The starting design was a nanobody directed at the cell division protein SepF from Actinomycetes, modelled with all three CDR loops against a helix and the neighbouring strands of the target.

Target sequence: MIKTLRPRSYDEAIDIGHYFCEGFAVVLDLTGLAPDDALSFVDFASGLVIGREGAMERVTPGVFVLHPHPGRAPTGTARPAITSA

Starting nanobody: DVQLVESGGGLVQPGGSLRLSCAASGRTSDIFAMGWFRQAPGKEREFIGAILWDGGKTYYAVSEKGRFTISRDNSKNTLYLQMNSLRPEDTAVYYCAAAENLRNFRRPENYDYWGQGTLVTVSS

The structures and binding effects described here were computed, and experiments might show something different. Residues are numbered sequentially along each chain, without an antibody numbering scheme.

In CDR1, F32 lay against target M56, E57, R58 and F64. In CDR2, D54 formed a salt bridge with target R58, K57 leaned on target D43, and Y59 met target I50. In CDR3, L102 nestled among target S46, I50 and M56, sharing a backbone hydrogen bond with that methionine. Nearby, binder N101, R103 and F105 touched target E57, A55 and I50 respectively, and binder R107 paired with target E53.

The first variant combined F to Y at position 32 with K to F at position 57, and the calculation disfavored it. It added a hydroxyl to the ring beside target M56 and F64 and removed a positive charge near target D43. Either could have been costly, but the complex could not be modelled reliably.

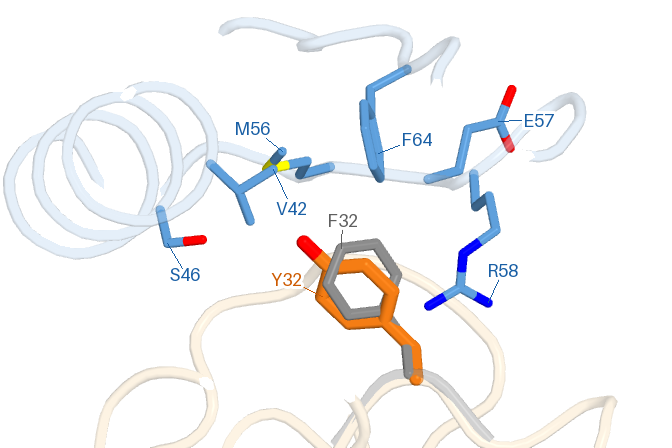
F to Y at position 32, laid onto the earlier pose near target M56, E57, R58 and F64, with the old side chain gray, the new one orange and target residues blue. The close-ups each come from a single predicted structure, whose polar contacts are dashed; a bond that most other predictions lack is treated as absent in the text.

F to Y at position 32 was then paired with L to V at position 102, and predicted binding was weaker. Valine might have fallen short of target S46, I50 and M56, which leucine had reached, although no dependable structure emerged to show this.

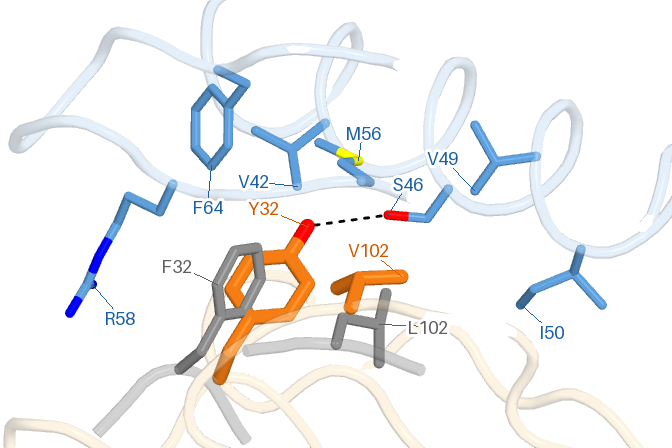
L to V at position 102 and F to Y at position 32, near target S46, I50, M56 and F64.

F to Y at position 32 with D to S at position 54 was expected to reduce affinity. The binding geometry was uncertain, but serine could not have kept the salt bridge to target R58. The tyrosine shared by these variants came under suspicion, though it was never tested alone.

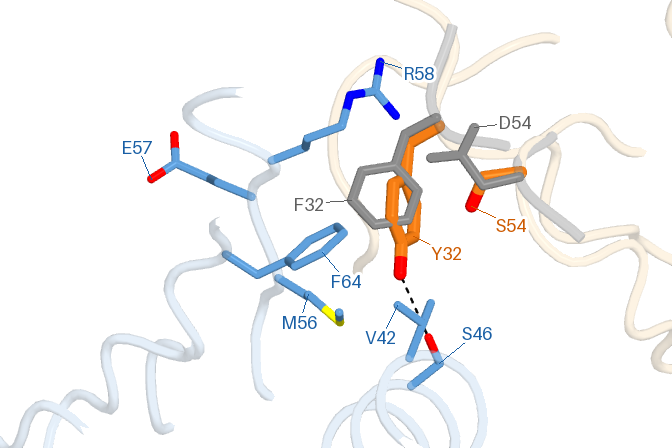
F to Y at position 32 and D to S at position 54, near target V42, M56, R58 and F64.

S to D at position 29 with I to Y at position 31 left predicted binding about the same. Both original residues only grazed target R58, which may explain the indifference. The new side chains could not be placed with confidence, and the starting design remained the running best.

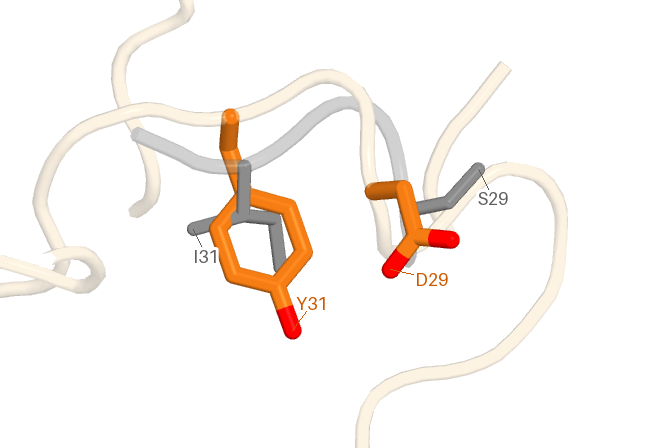
S to D at position 29 and I to Y at position 31, with no target residue close enough to be drawn.

K to T at position 57 was disfavored by the calculation. Lysine had rested against target D43, and a short, neutral threonine may have given up that contact with little in return. The model was too uncertain to confirm this.

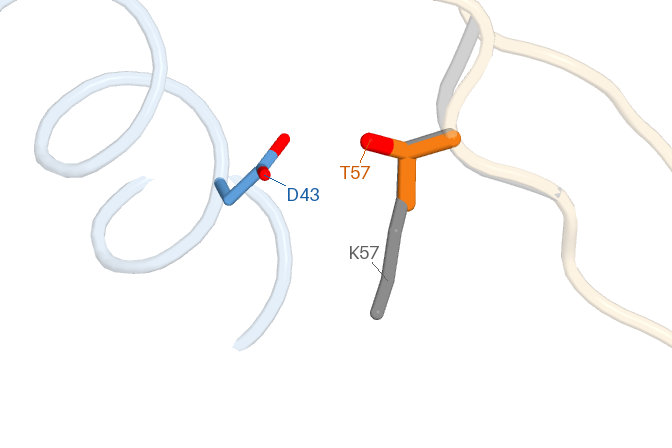
K to T at position 57, laid onto the earlier pose beside target D43.

With F to W at position 105, predicted binding was weaker. Phenylalanine had sat against target I50, where the larger indole was perhaps hard to accommodate, though its placement was unresolved.

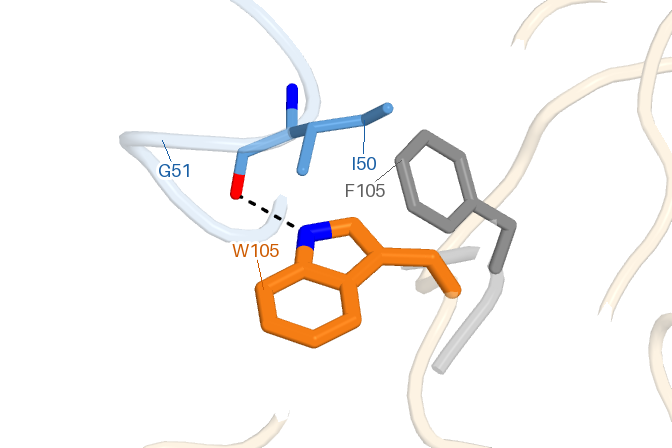
F to W at position 105, near target I50 and G51.

F to K at position 32 with N to W at position 101 was expected to reduce affinity. A charge replaced the ring against the nonpolar target M56 and F64, and a bulky ring replaced the amide beside target E57. Without a trustworthy structure, the cause stayed open.

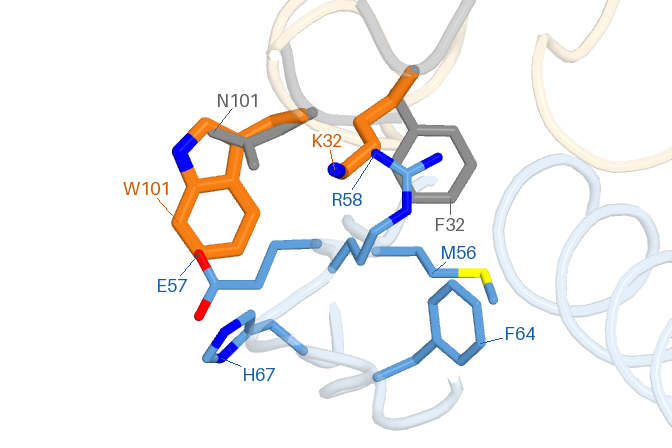
F to K at position 32 and N to W at position 101, laid onto the earlier pose near target M56, E57, R58 and F64.

N to H at position 101 made essentially no difference to predicted affinity. Histidine kept the contact with target E57 and added a hydrogen bond to it, while binder L52 settled against target S46. The contacts did not explain why this brought no benefit, and the substitution was not kept.

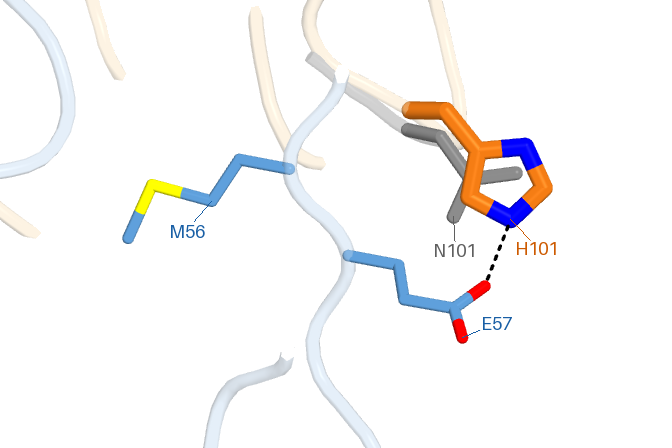
N to H at position 101, beside target M56 and E57.

K to I at position 57 with N to I at position 101 was favored by the calculation. Where lysine had touched only target D43, binder I57 also reached L39 and V42 on the target helix, a nonpolar patch that plausibly suited a branched hydrocarbon. Binder position 101 exchanged its contact with target E57 for one with A55. Elsewhere, binder D54 drew against target R58 and F64, and binder Y59 gained a hydrogen bond to target S46. Neither isoleucine could be credited alone, and both entered the running best.

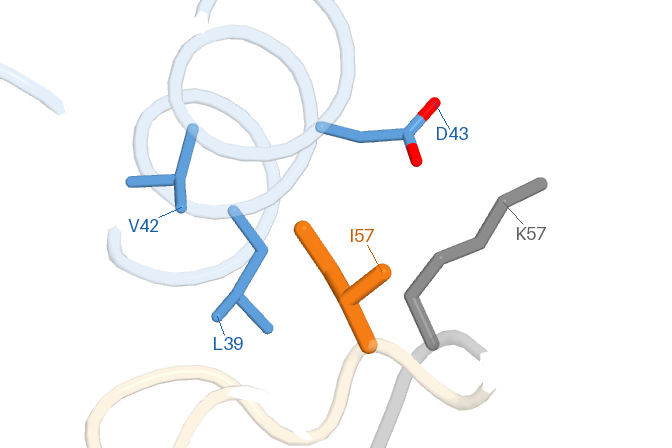
K to I at position 57, beside target L39, V42 and D43.

On that background, N to D at position 104 with F to L at position 105 was expected to enhance affinity. Both original residues had touched target I50. Leucine kept that nonpolar contact, while aspartate had no lasting partner on the target. CDR2 also adjusted, with the backbones of binder G56 and I57 forming hydrogen bonds to target D43, and binder D54 trading its packing against target R58 for V42. Binder I57 and I101 let go of target V42 and A55 respectively. The benefit may therefore have been partly indirect, and the pair was carried forward together.

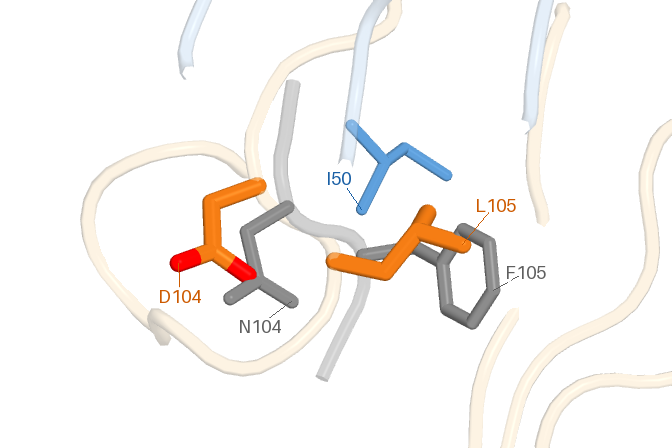
F to L at position 105 and N to D at position 104, beside target I50.

R to S at position 103 made predicted binding much weaker. Serine still touched target A55, as arginine had, so the local contact did not account for the drop. Farther away, binder I31 lost a backbone hydrogen bond to target R58 and binder D54 parted from target V42 and F64, suggesting that arginine had helped to seat the nanobody as a whole.

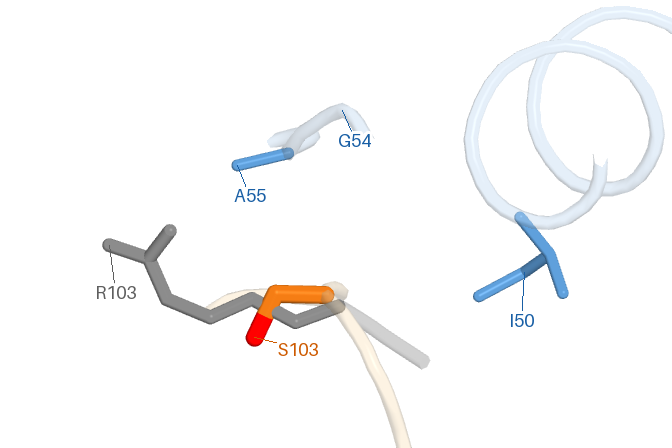
R to S at position 103, near target I50, G54 and A55.

G to F at position 55 made predicted binding stronger. Glycine had only brushed the target helix, whereas the new ring lay across target L39, V42 and F64. Binder I57 gained contact with target L39 and V42, and binder I101 with target E57. In exchange, binder D54 left target V42 and F64, and binder G56 lost its hydrogen bond to target D43. Covering the hydrophobic surface between helix and strand apparently outweighed those losses, and this variant became the running best.

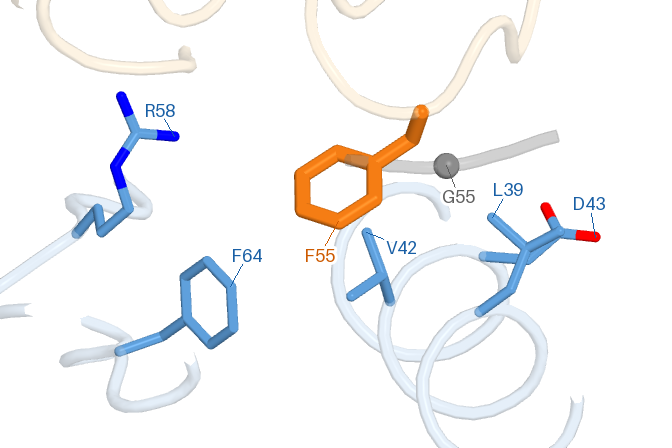
G to F at position 55, near target L39, V42, D43 and F64.

D to W at position 30 with F to I at position 55 was strongly disfavored by the calculation. Tryptophan leaned on target R58, which aspartate had scarcely reached, but isoleucine held only target V42, giving up L39 and F64. Binder I57 also lost target L39 and V42, and binder Y59 its hydrogen bond to target S46. The thinner coverage of the helix seemed the likelier cause, although the substitutions were not separated.

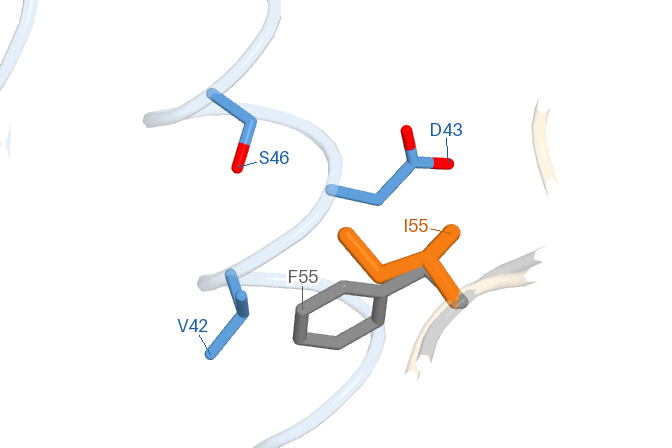
F to I at position 55, with the old binder laid onto the new pose near target V42, D43 and S46.

L to V at position 52 with L to H at position 105 was expected to reduce affinity sharply. Binder position 52 lost its light touch on target V42 and S46, while histidine stayed against target I50. A polar ring may have been a poor partner for that isoleucine, or valine may have supported CDR2 less well.

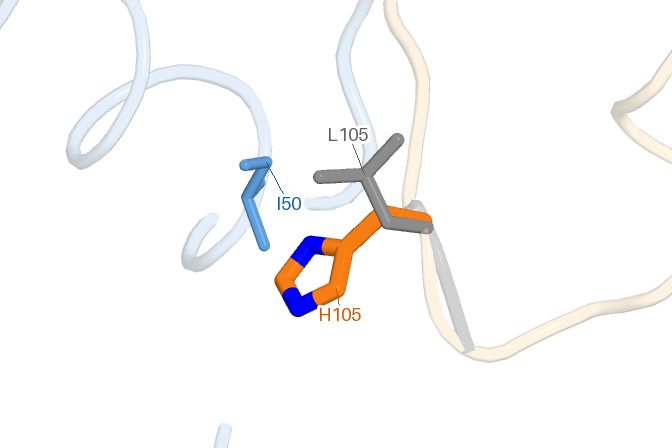
L to H at position 105, beside target I50.

For L to S at position 52 with L to V at position 102, predicted binding was far weaker. Both substitutions shortened leucines facing the target helix, including the one spanning target S46, I50 and M56. Lost hydrophobic packing was a reasonable guess, but the calculation found no convincing arrangement of the complex.

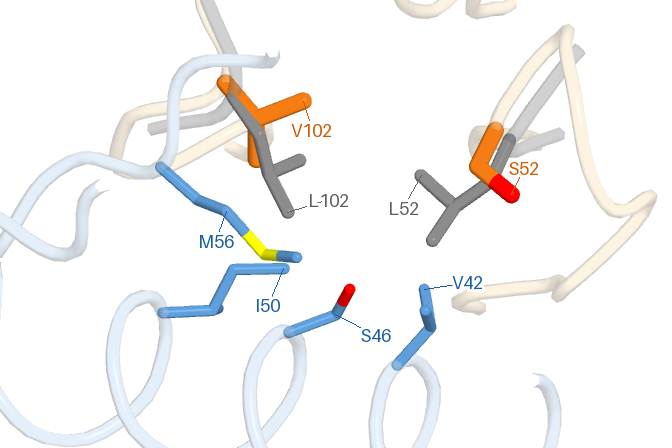
L to V at position 102 and L to S at position 52, near target V42, S46, I50 and M56.

F to V at position 55, on its own, was heavily disfavored by the calculation. Valine retained target L39 and V42 but missed F64, while binder I57 lost target V42 and binder I101 lost target E57. Like isoleucine, it was hydrophobic but apparently too short to bridge helix and strand as phenylalanine did.

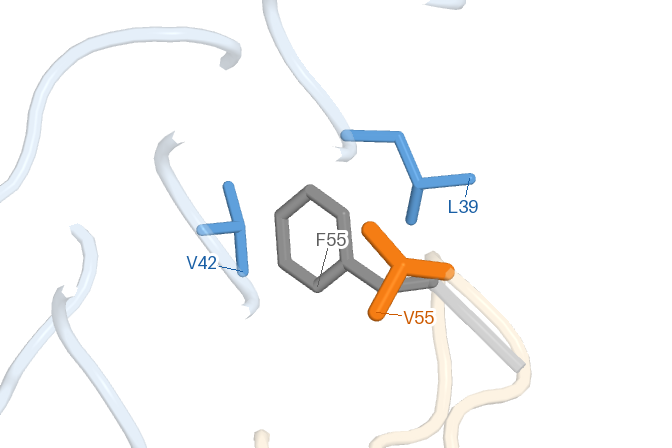
F to V at position 55, with the old binder laid onto the new pose beside target L39 and V42.

L to W at position 102 was expected to reduce affinity greatly. No reliable geometry was obtained, but an indole could have crowded the space among target S46, I50 and M56 and strained the backbone hydrogen bond. Together with the valine variants, each of which carried a second substitution, this suggested a site closely matched to leucine.

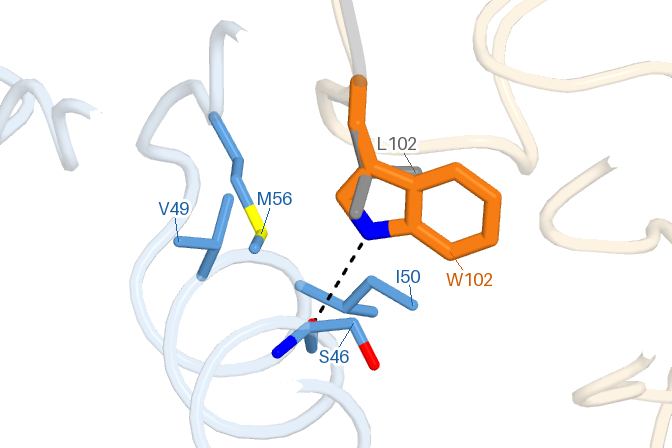
L to W at position 102, near target S46, V49, I50 and M56.

I to K at position 101 with R to M at position 103 gave weaker predicted binding. Lysine kept the contact with target E57 and added a salt bridge, and methionine still touched target A55, so the contacts offered no clear explanation. The new ion pair may not have repaid the cost of shedding water, or the arginine may have been missed.

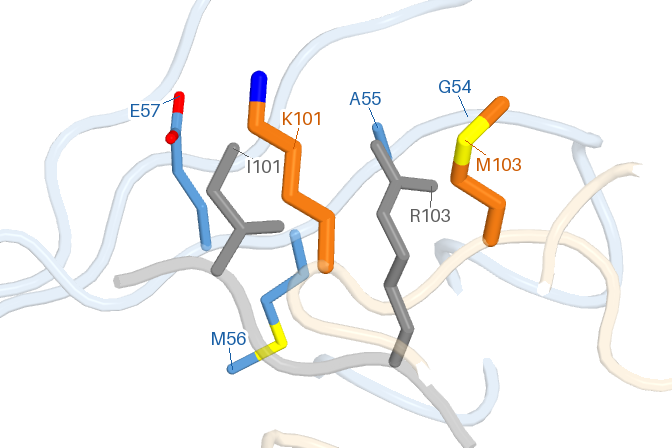
I to K at position 101 and R to M at position 103, near target G54, A55, M56 and E57.

F to L at position 32 with I to H at position 57 was strongly disfavored by the calculation. Leucine kept target M56 but lost E57 and F64, and histidine found no stable contact where isoleucine had covered target L39, V42 and D43. The nanobody shifted, separating binder F55 from target F64 and binder I101 from target E57, and breaking the hydrogen bond from binder Y59 to target S46. A smaller side chain at one site and a more polar one at the other may have jointly loosened the fit.

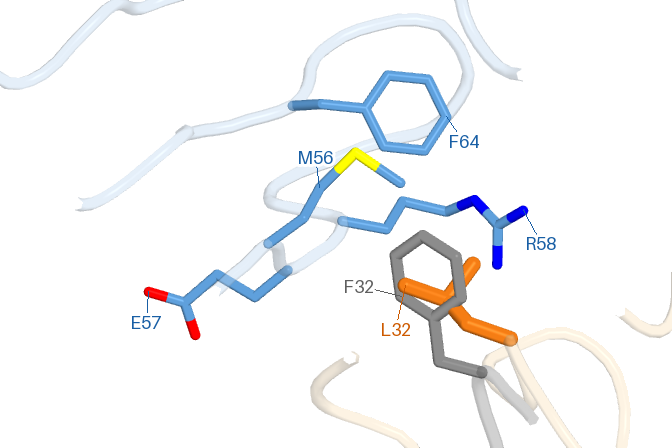
F to L at position 32, near target M56, E57, R58 and F64.

The best design overall carried G to F at position 55, K to I at position 57, N to I at position 101, N to D at position 104 and F to L at position 105. Its predicted binding was far stronger than that of the start, and its interface was modelled with confidence.

Final nanobody: DVQLVESGGGLVQPGGSLRLSCAASGRTSDIFAMGWFRQAPGKEREFIGAILWDFGITYYAVSEKGRFTISRDNSKNTLYLQMNSLRPEDTAVYYCAAAEILRDLRRPENYDYWGQGTLVTVSS

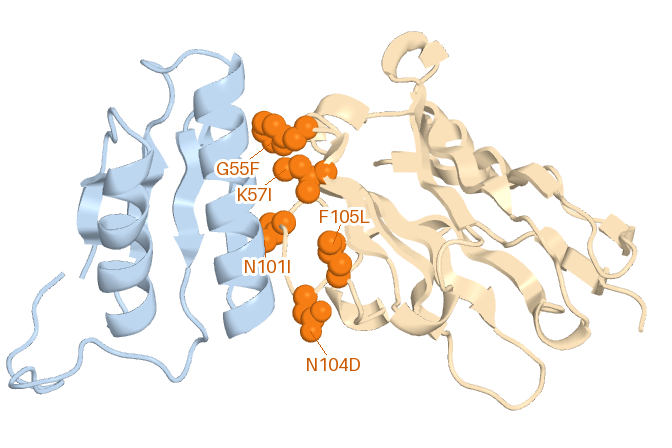
The whole final complex, with the target pale blue, the binder pale orange and the side chains that differ from the start as orange spheres.

Against SepF, the predictions favored well-fitted hydrophobic side chains across the helix and adjoining strands. That meant phenylalanines at binder positions 32 and 55, both reaching target F64, and isoleucine at binder position 57 over target L39 and V42. It also meant leucines at binder positions 102 and 105 against target I50, with the backbone of the former bonded to target M56. Around these, the favored design retained salt bridges from binder D54 to target R58 and from binder R107 to target E53, hydrogen bonds from binder Y59 to target S46 and from the backbone of binder S29 to target R58, and arginine at binder position 103 beside target A55.

The clearest things to avoid in the binder, according to the predictions, were valine at position 55, tryptophan at 102 and serine at 103, followed by threonine at 57 and tryptophan at 105. Paired substitutions also cautioned against replacing binder F32, shortening binder L52 or L102, or putting histidine against the helix. An added hydrogen bond or salt bridge to target E57 was not enough to improve a variant, and the calculation tended instead to reward nonpolar side chains of suitable reach and shape.